# Reading a nanobody interface, substitution by substitution

The target, a translation elongation factor EFTu-like domain-containing protein (possibly just one domain of it): MVEEKIGIVEHFFTNVSVAAIKITDGELKVGDTVHFVGATTDFKQKIDSMEINRVPVQSVKPGDDVGIKVKERVREHDVVYKVPEE

The starting nanobody: QVQLVESGGGLVQAGGSLRLSCTASGRTSGIAVVAWFRQAPGKERDRVSAIVWETGGTWYHDSVKGRFTISRDNAKNTVYLQMNSLKPEDTAVYYCAAKDVRLGSPPGTFDYWGQGTQVTVSS

Numbering is sequential along each chain, rather than following an antibody scheme.

The site consists of several target strands and nearby loops, including Gly38, Ala39 and Thr40. The binder meets this loop with Val33 in CDR1, Arg47 in the framework, and Ala50, Val52 and Trp59 in CDR2. More of CDR2 reaches the target's Lys5, Ile8 and His77, while CDR3 meets its Asp42 and Tyr81.

All structures and binding effects here are computed predictions, not measurements. Each mutant is compared with the template, the best design so far, and every substitution is in the binder.

## Mutant 1

What happens with serine in place of Val33 and asparagine in place of Lys99?

Result: Predicted affinity decreases sharply, and no reliable binding pose emerges. In the template, Val33 rests on the target's Gly38, and Lys99 in CDR3 forms a salt bridge with the target's Asp42. Serine offers less nonpolar surface and asparagine has no charge, so either could be responsible.

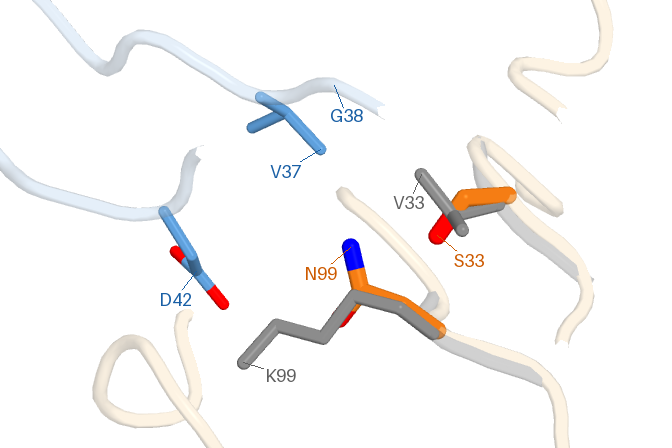
Ser33 and Asn99 overlaid on the template's pose, with old side chains gray, new ones orange, and the target's Val37, Gly38 and Asp42 blue. Only one of the repeated predictions is pictured each time, with dashes for its possible hydrogen bonds; some don't hold up in repeat predictions, and the text doesn't count them.

## Mutant 2

How does the binder fare with glycine in place of Ala32 and serine in place of Gly108?

Result: It is predicted to bind far more weakly. Position 32 in CDR1 loses only a faint touch on the target's Val37, and position 108 in CDR3 keeps its backbone hydrogen bond to the target's Asp42. These contacts do not explain the drop.

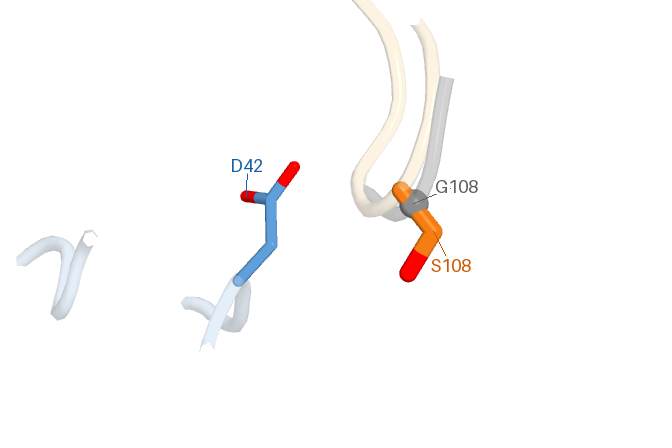
Serine in place of Gly108, beside the target's Asp42.

## Mutant 3

What follows from phenylalanine in place of Ala32 and tryptophan in place of Pro107?

Result: Predicted affinity decreases steeply, with no dependable pose. Ala32 only grazes the target's Val37 and Tyr81, while Pro107 in CDR3 lies against the target's Asp42. Large aromatic rings may crowd the interface or reshape either loop.

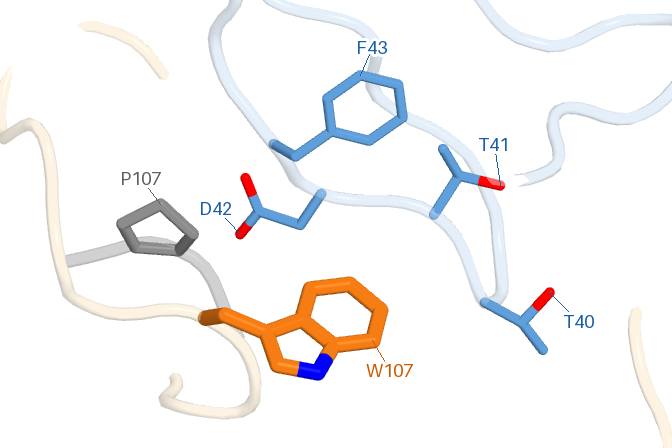
Tryptophan in place of Pro107, with the target's Thr40, Asp42 and Phe43.

## Mutant 4

What about leucine in place of Arg102 and isoleucine in place of Pro107?

Result: Predicted affinity is essentially unchanged, and the template stays. Ile107 extends proline's contact with the target's Asp42 to His35, Phe43 and Lys44. Leu102 in CDR3, like the arginine, only brushes the target's N-terminus. A wider footprint need not improve a design.

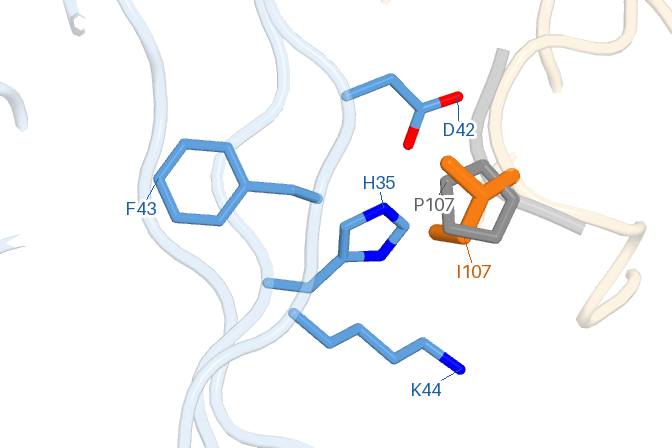
Isoleucine in place of Pro107, with the target's His35, Asp42, Phe43 and Lys44.

## Mutant 5

What is the effect of aspartate in place of Ala50 and leucine in place of Thr55?

Result: The mutant is predicted to bind much more weakly and has no trustworthy pose. Ala50 sits against the target's Ala39, where burying a charge would probably be costly. Thr55 in CDR2 contacts the target's Ile8 and His77 and hydrogen-bonds to the latter's backbone, which leucine's side chain cannot do.

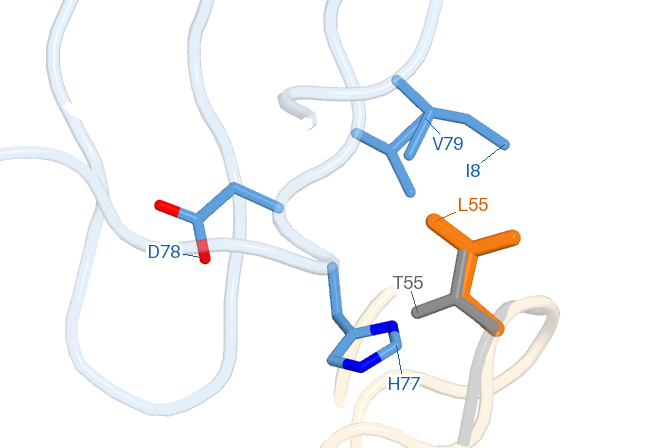
Leucine in place of Thr55, overlaid on the template's pose near the target's Ile8, His77 and Val79.

## Mutant 6

How do alanine in place of Trp59 and aspartate in place of Gly108 affect binding?

Result: Predicted affinity holds about level, so the template is retained. Ala59 contacts the target's Ala39, whereas tryptophan lies on Thr40. Asp108 keeps the backbone hydrogen bond to the target's Asp42, despite bringing like charges close. Neither the large ring nor the glycine appears essential, though opposing effects could be cancelling.

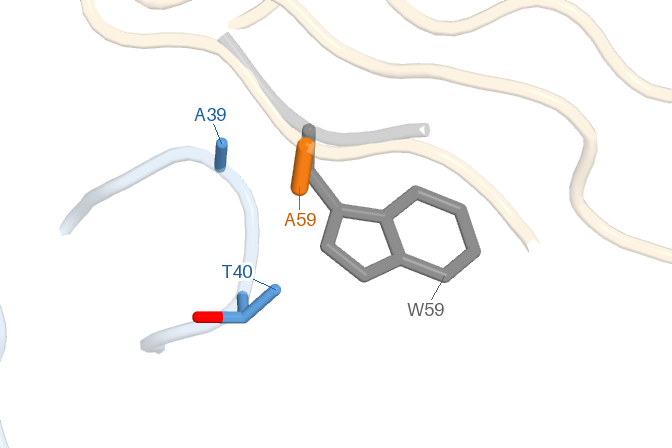
Alanine in place of Trp59, with the target's Ala39 and Thr40.

## Mutant 7

What comes of arginine in place of Thr58 and lysine in place of Arg102?

Result: Predicted affinity increases, and this mutant becomes the template. Lys102 settles against the target's Val2, which arginine only skims, and the binder's Val101 gains contact with the target's Val37. Arg58 in CDR2, like threonine, scarcely reaches the target's Ala39. The contacts suggest a better-seated CDR3, but neither substitution is tested alone.

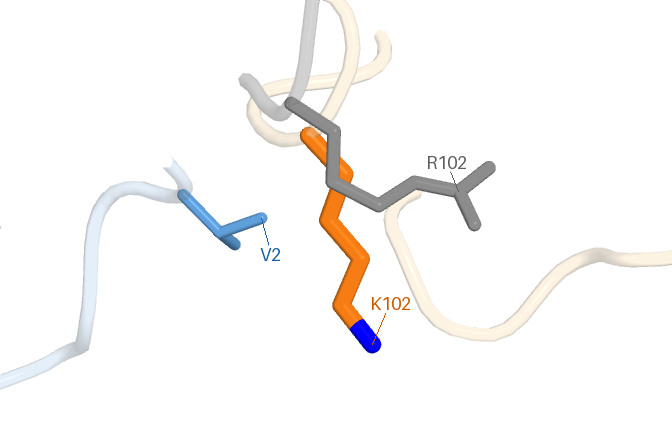
Lysine in place of Arg102, beside the target's Val2.

## Mutant 8

What happens with threonine in place of Ala50 and threonine in place of Val101?

Result: Predicted affinity decreases greatly. Thr101 keeps the target's Tyr81 but loses Val37, plausibly because a hydroxyl suits that nonpolar neighbor less than a methyl does. Thr50 still meets the target's Ala39, but the binder's Arg47 loses its hydrogen bond to that residue's backbone. New contacts from the binder's Trp59 to Ala39 and Lys99 to Asp42 do not compensate.

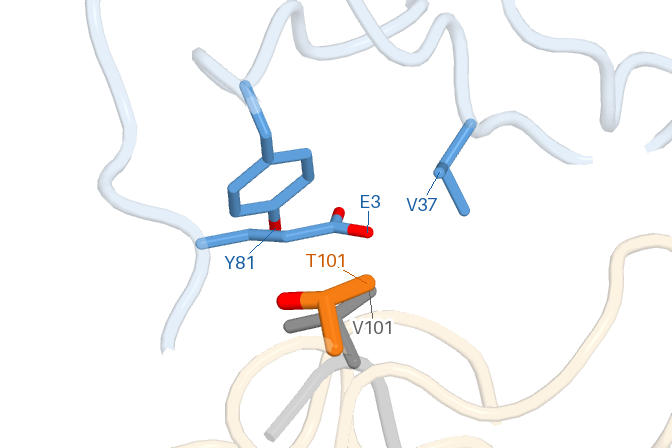
Threonine in place of Val101, with the target's Glu3, Val37 and Tyr81.

## Mutant 9

How does the design respond to leucine in place of Ala32 and leucine in place of Val33?

Result: It is predicted to bind far more weakly, and its pose is uncertain. Both substitutions enlarge CDR1 beside the target's Val37 and Gly38. Glycine has no side chain, so the binder's Val33 lies directly on target backbone, where a longer residue may not fit.

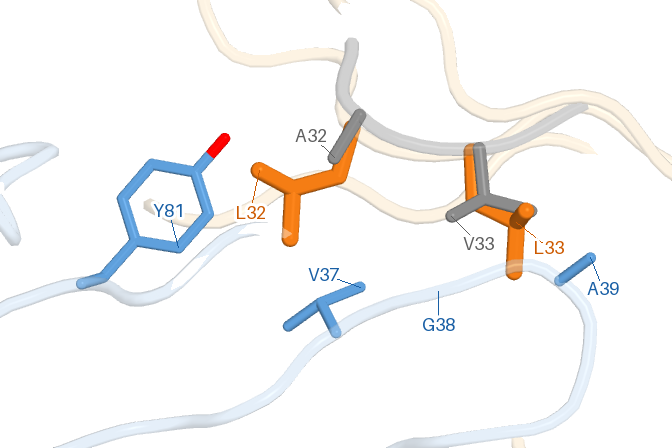
Leucines in place of Ala32 and Val33, with the target's Val37, Gly38 and Tyr81.

## Mutant 10

What about threonine in place of Gly57 and asparagine in place of Pro107?

Result: A large decrease in affinity is predicted. Asn107 keeps the target's Asp42, adds Phe43 and hydrogen-bonds to Lys44. Thr57 makes only glancing contacts, but the binder's nearby Thr55 loses both its contact with the target's Ile8 and its hydrogen bond to His77. A side chain at 57 may disturb CDR2, outweighing the new bond.

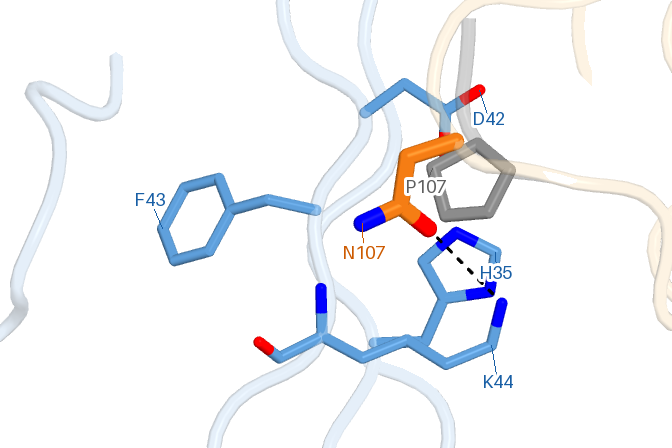
Asparagine in place of Pro107, with the target's Asp42, Phe43 and Lys44.

## Mutant 11

What follows from tyrosine in place of Glu54 and tyrosine in place of Val101?

Result: Much weaker binding is predicted. Tyr54 in CDR2 contacts the target's Lys5 and Ile8 but gives up glutamate's salt bridge with Lys5. Tyr101 keeps the target's Tyr81 and trades Val37 for Glu3. The lost charge pair, the bulk at 101, or both may account for the decline.

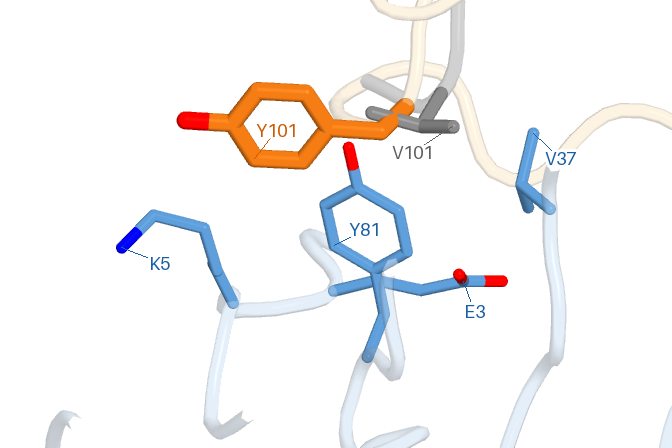
Tyrosine in place of Val101, with the target's Glu3, Val37 and Tyr81.

## Mutant 12

What is the effect of valine in place of Glu54 and alanine in place of Pro107?

Result: Predicted affinity decreases. Val54 hardly reaches the target's Lys5, and the salt bridge is gone. Ala107 still meets the target's Asp42, but the binder's Val101 slips off the target's Val37. Losing the charge pair is a likely cost, and removing proline may also loosen CDR3.

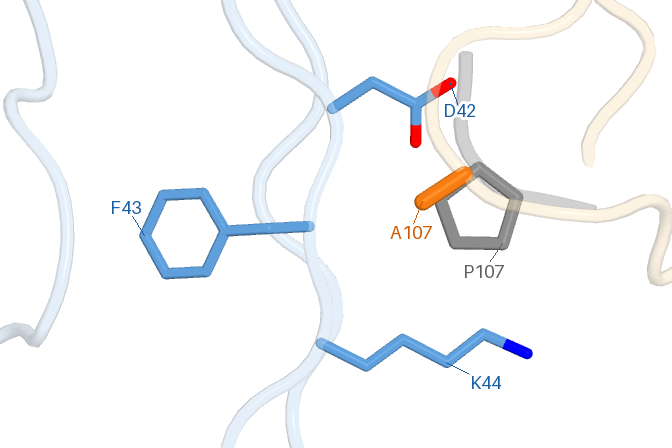
Alanine in place of Pro107, with the target's Asp42, Phe43 and Lys44.

## Mutant 13

How do phenylalanine in place of Ala50 and proline in place of Gly57 affect binding?

Result: Predicted affinity decreases sharply, and the binder cannot be placed with confidence. Phenylalanine puts a ring where a methyl group meets the target's Ala39. Gly57 lies just within reach of the target's Ala39 and His77, and proline could deny it a backbone shape that CDR2 needs.

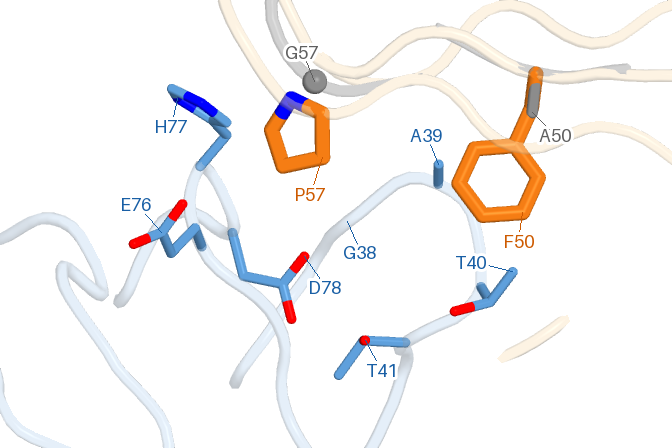
Phe50 and Pro57 overlaid on the template's pose, near the target's Gly38, Ala39 and His77.

## Mutant 14

What comes of phenylalanine in place of Val52 and histidine in place of Lys99?

Result: The mutant is predicted to bind much more weakly, with no convincing pose. Val52 fits against the target's Gly38 and Ala39, where a ring may be too large. Histidine, shorter than lysine and mostly neutral, is unlikely to preserve the salt bridge to the target's Asp42.

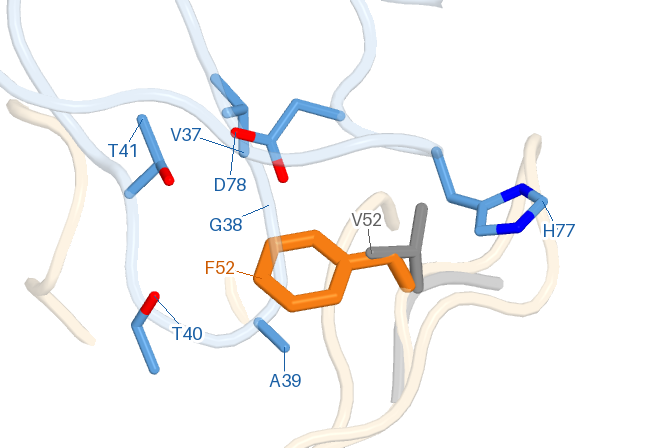
Phenylalanine in place of Val52, overlaid on the template's pose near the target's Gly38, Ala39 and His77.

## Mutant 15

What happens with glycine in place of Ala50 and leucine in place of Val101?

Result: Weaker binding is predicted. Gly50 nearly loses contact with the target's Ala39. Leu101 retains the target's Val37 and Tyr81, and the binder's Pro107 gains contact with the target's Lys44. The missing methyl at 50 is the more visible loss, although leucine's shape could also contribute.

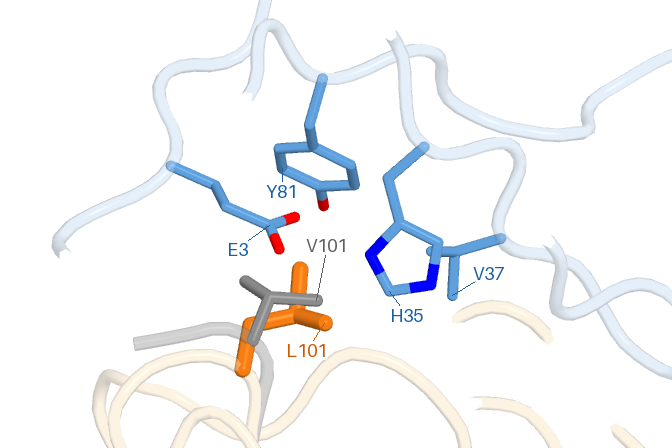
Leucine in place of Val101, with the target's Val37 and Tyr81.

## Mutant 16

How does the binder fare with isoleucine in place of Val52 and isoleucine in place of Val101?

Result: It is predicted to bind more tightly and becomes the template. Ile52 keeps the target's Gly38 and Ala39 and also reaches His77. Ile101 stays on the target's Tyr81 while exchanging Val37 for Glu3, so the Val37 contact seems dispensable. Each isoleucine adds a carbon while keeping valine's branch near the backbone, which may fill space without crowding. Their contributions cannot be separated.

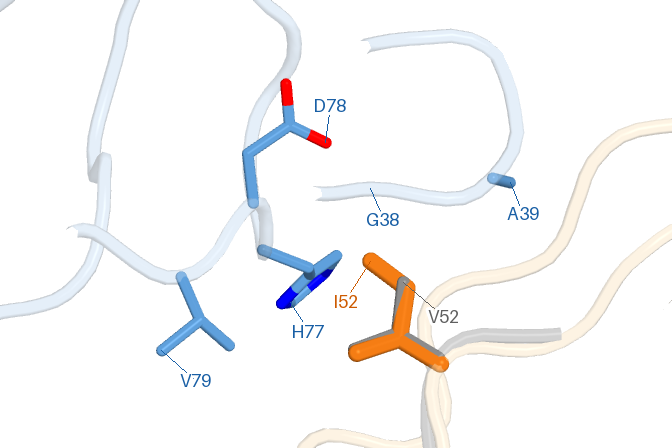
Isoleucine in place of Val52, with the target's Gly38, Ala39 and His77.

## Mutant 17

What about phenylalanine in place of Val33 and isoleucine in place of Ala50?

Result: Predicted affinity decreases steeply, and no reliable pose is found. The template's small side chains lie against the target's Gly38 and Ala39. Enlarging both probably keeps this loop from seating against the binder.

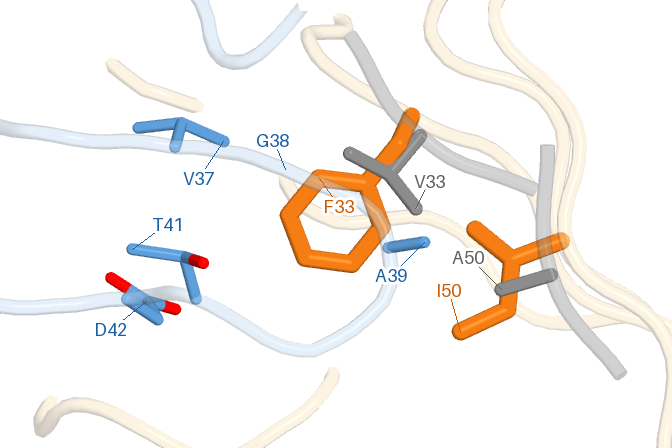
Phe33 and Ile50, with the target's Val37, Gly38 and Ala39.

## Mutant 18

What follows from aspartate in place of Trp59 and phenylalanine in place of Pro107?

Result: The prediction is for far weaker binding. Asp59 still meets the target's Thr40, but adds a charge there. In this template Pro107 contacts the target's Asp42, Phe43 and Lys44; phenylalanine keeps only Lys44 and picks up His35. Since alanine at 59 and isoleucine at 107 appear tolerated in other pairings, the charge or the ring is a likelier cause than loss of the original side chains.

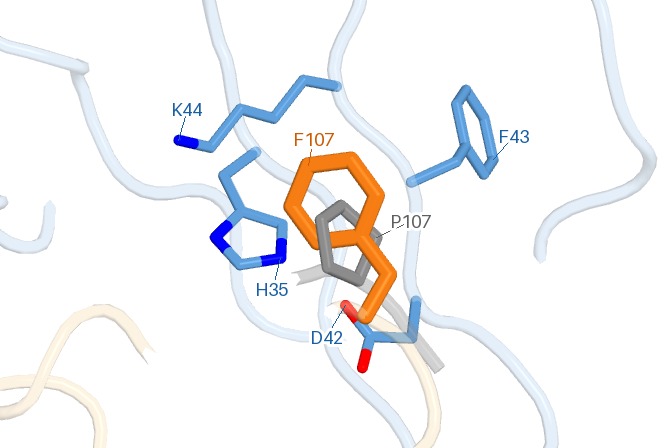
Phenylalanine in place of Pro107, with the target's His35, Asp42, Phe43 and Lys44.

## What this target asks of a binder

The best design is mutant 16, which carries Ile52, Arg58, Ile101 and Lys102. It has a confidently modelled interface and is predicted to bind more tightly than the starting nanobody.

Its sequence: QVQLVESGGGLVQAGGSLRLSCTASGRTSGIAVVAWFRQAPGKERDRVSAIIWETGGRWYHDSVKGRFTISRDNAKNTVYLQMNSLKPEDTAVYYCAAKDIKLGSPPGTFDYWGQGTQVTVSS

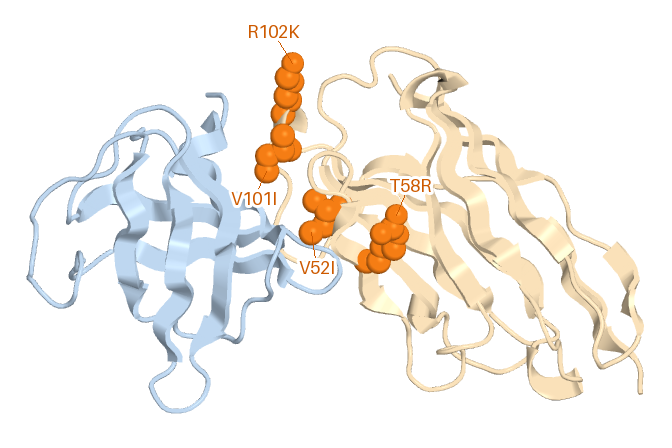
The final complex, with the target pale blue, the binder pale orange, and side chains that differ from the start as orange spheres.

Because substitutions come in pairs, each preference is an inference. The predictions favor a close, nonpolar fit around the target's Gly38 and Ala39, with valine at binder position 33, alanine at 50 and isoleucine at 52. Every mutant that alters 33 or 50 fares worse, whether the replacement is larger or smaller. They also favor isoleucine at 101 against the target's Tyr81, and lysine at 102 together with arginine at 58.

Around this core, the predictions favor keeping the polar anchors: the binder's Glu54 with the target's Lys5, its Lys99 and position 108 backbone with Asp42, and its Arg47 and Thr55 with the backbones of Ala39 and His77, respectively. Alanine at 32 and glycine at 57 seem best left alone, while 107 accommodates proline or isoleucine.

The predictions disfavor aromatic rings at 32, 33, 50, 52, 101 and 107, aspartate at 50 or 59, and trading a salt bridge or hydrogen bond for extra bulk.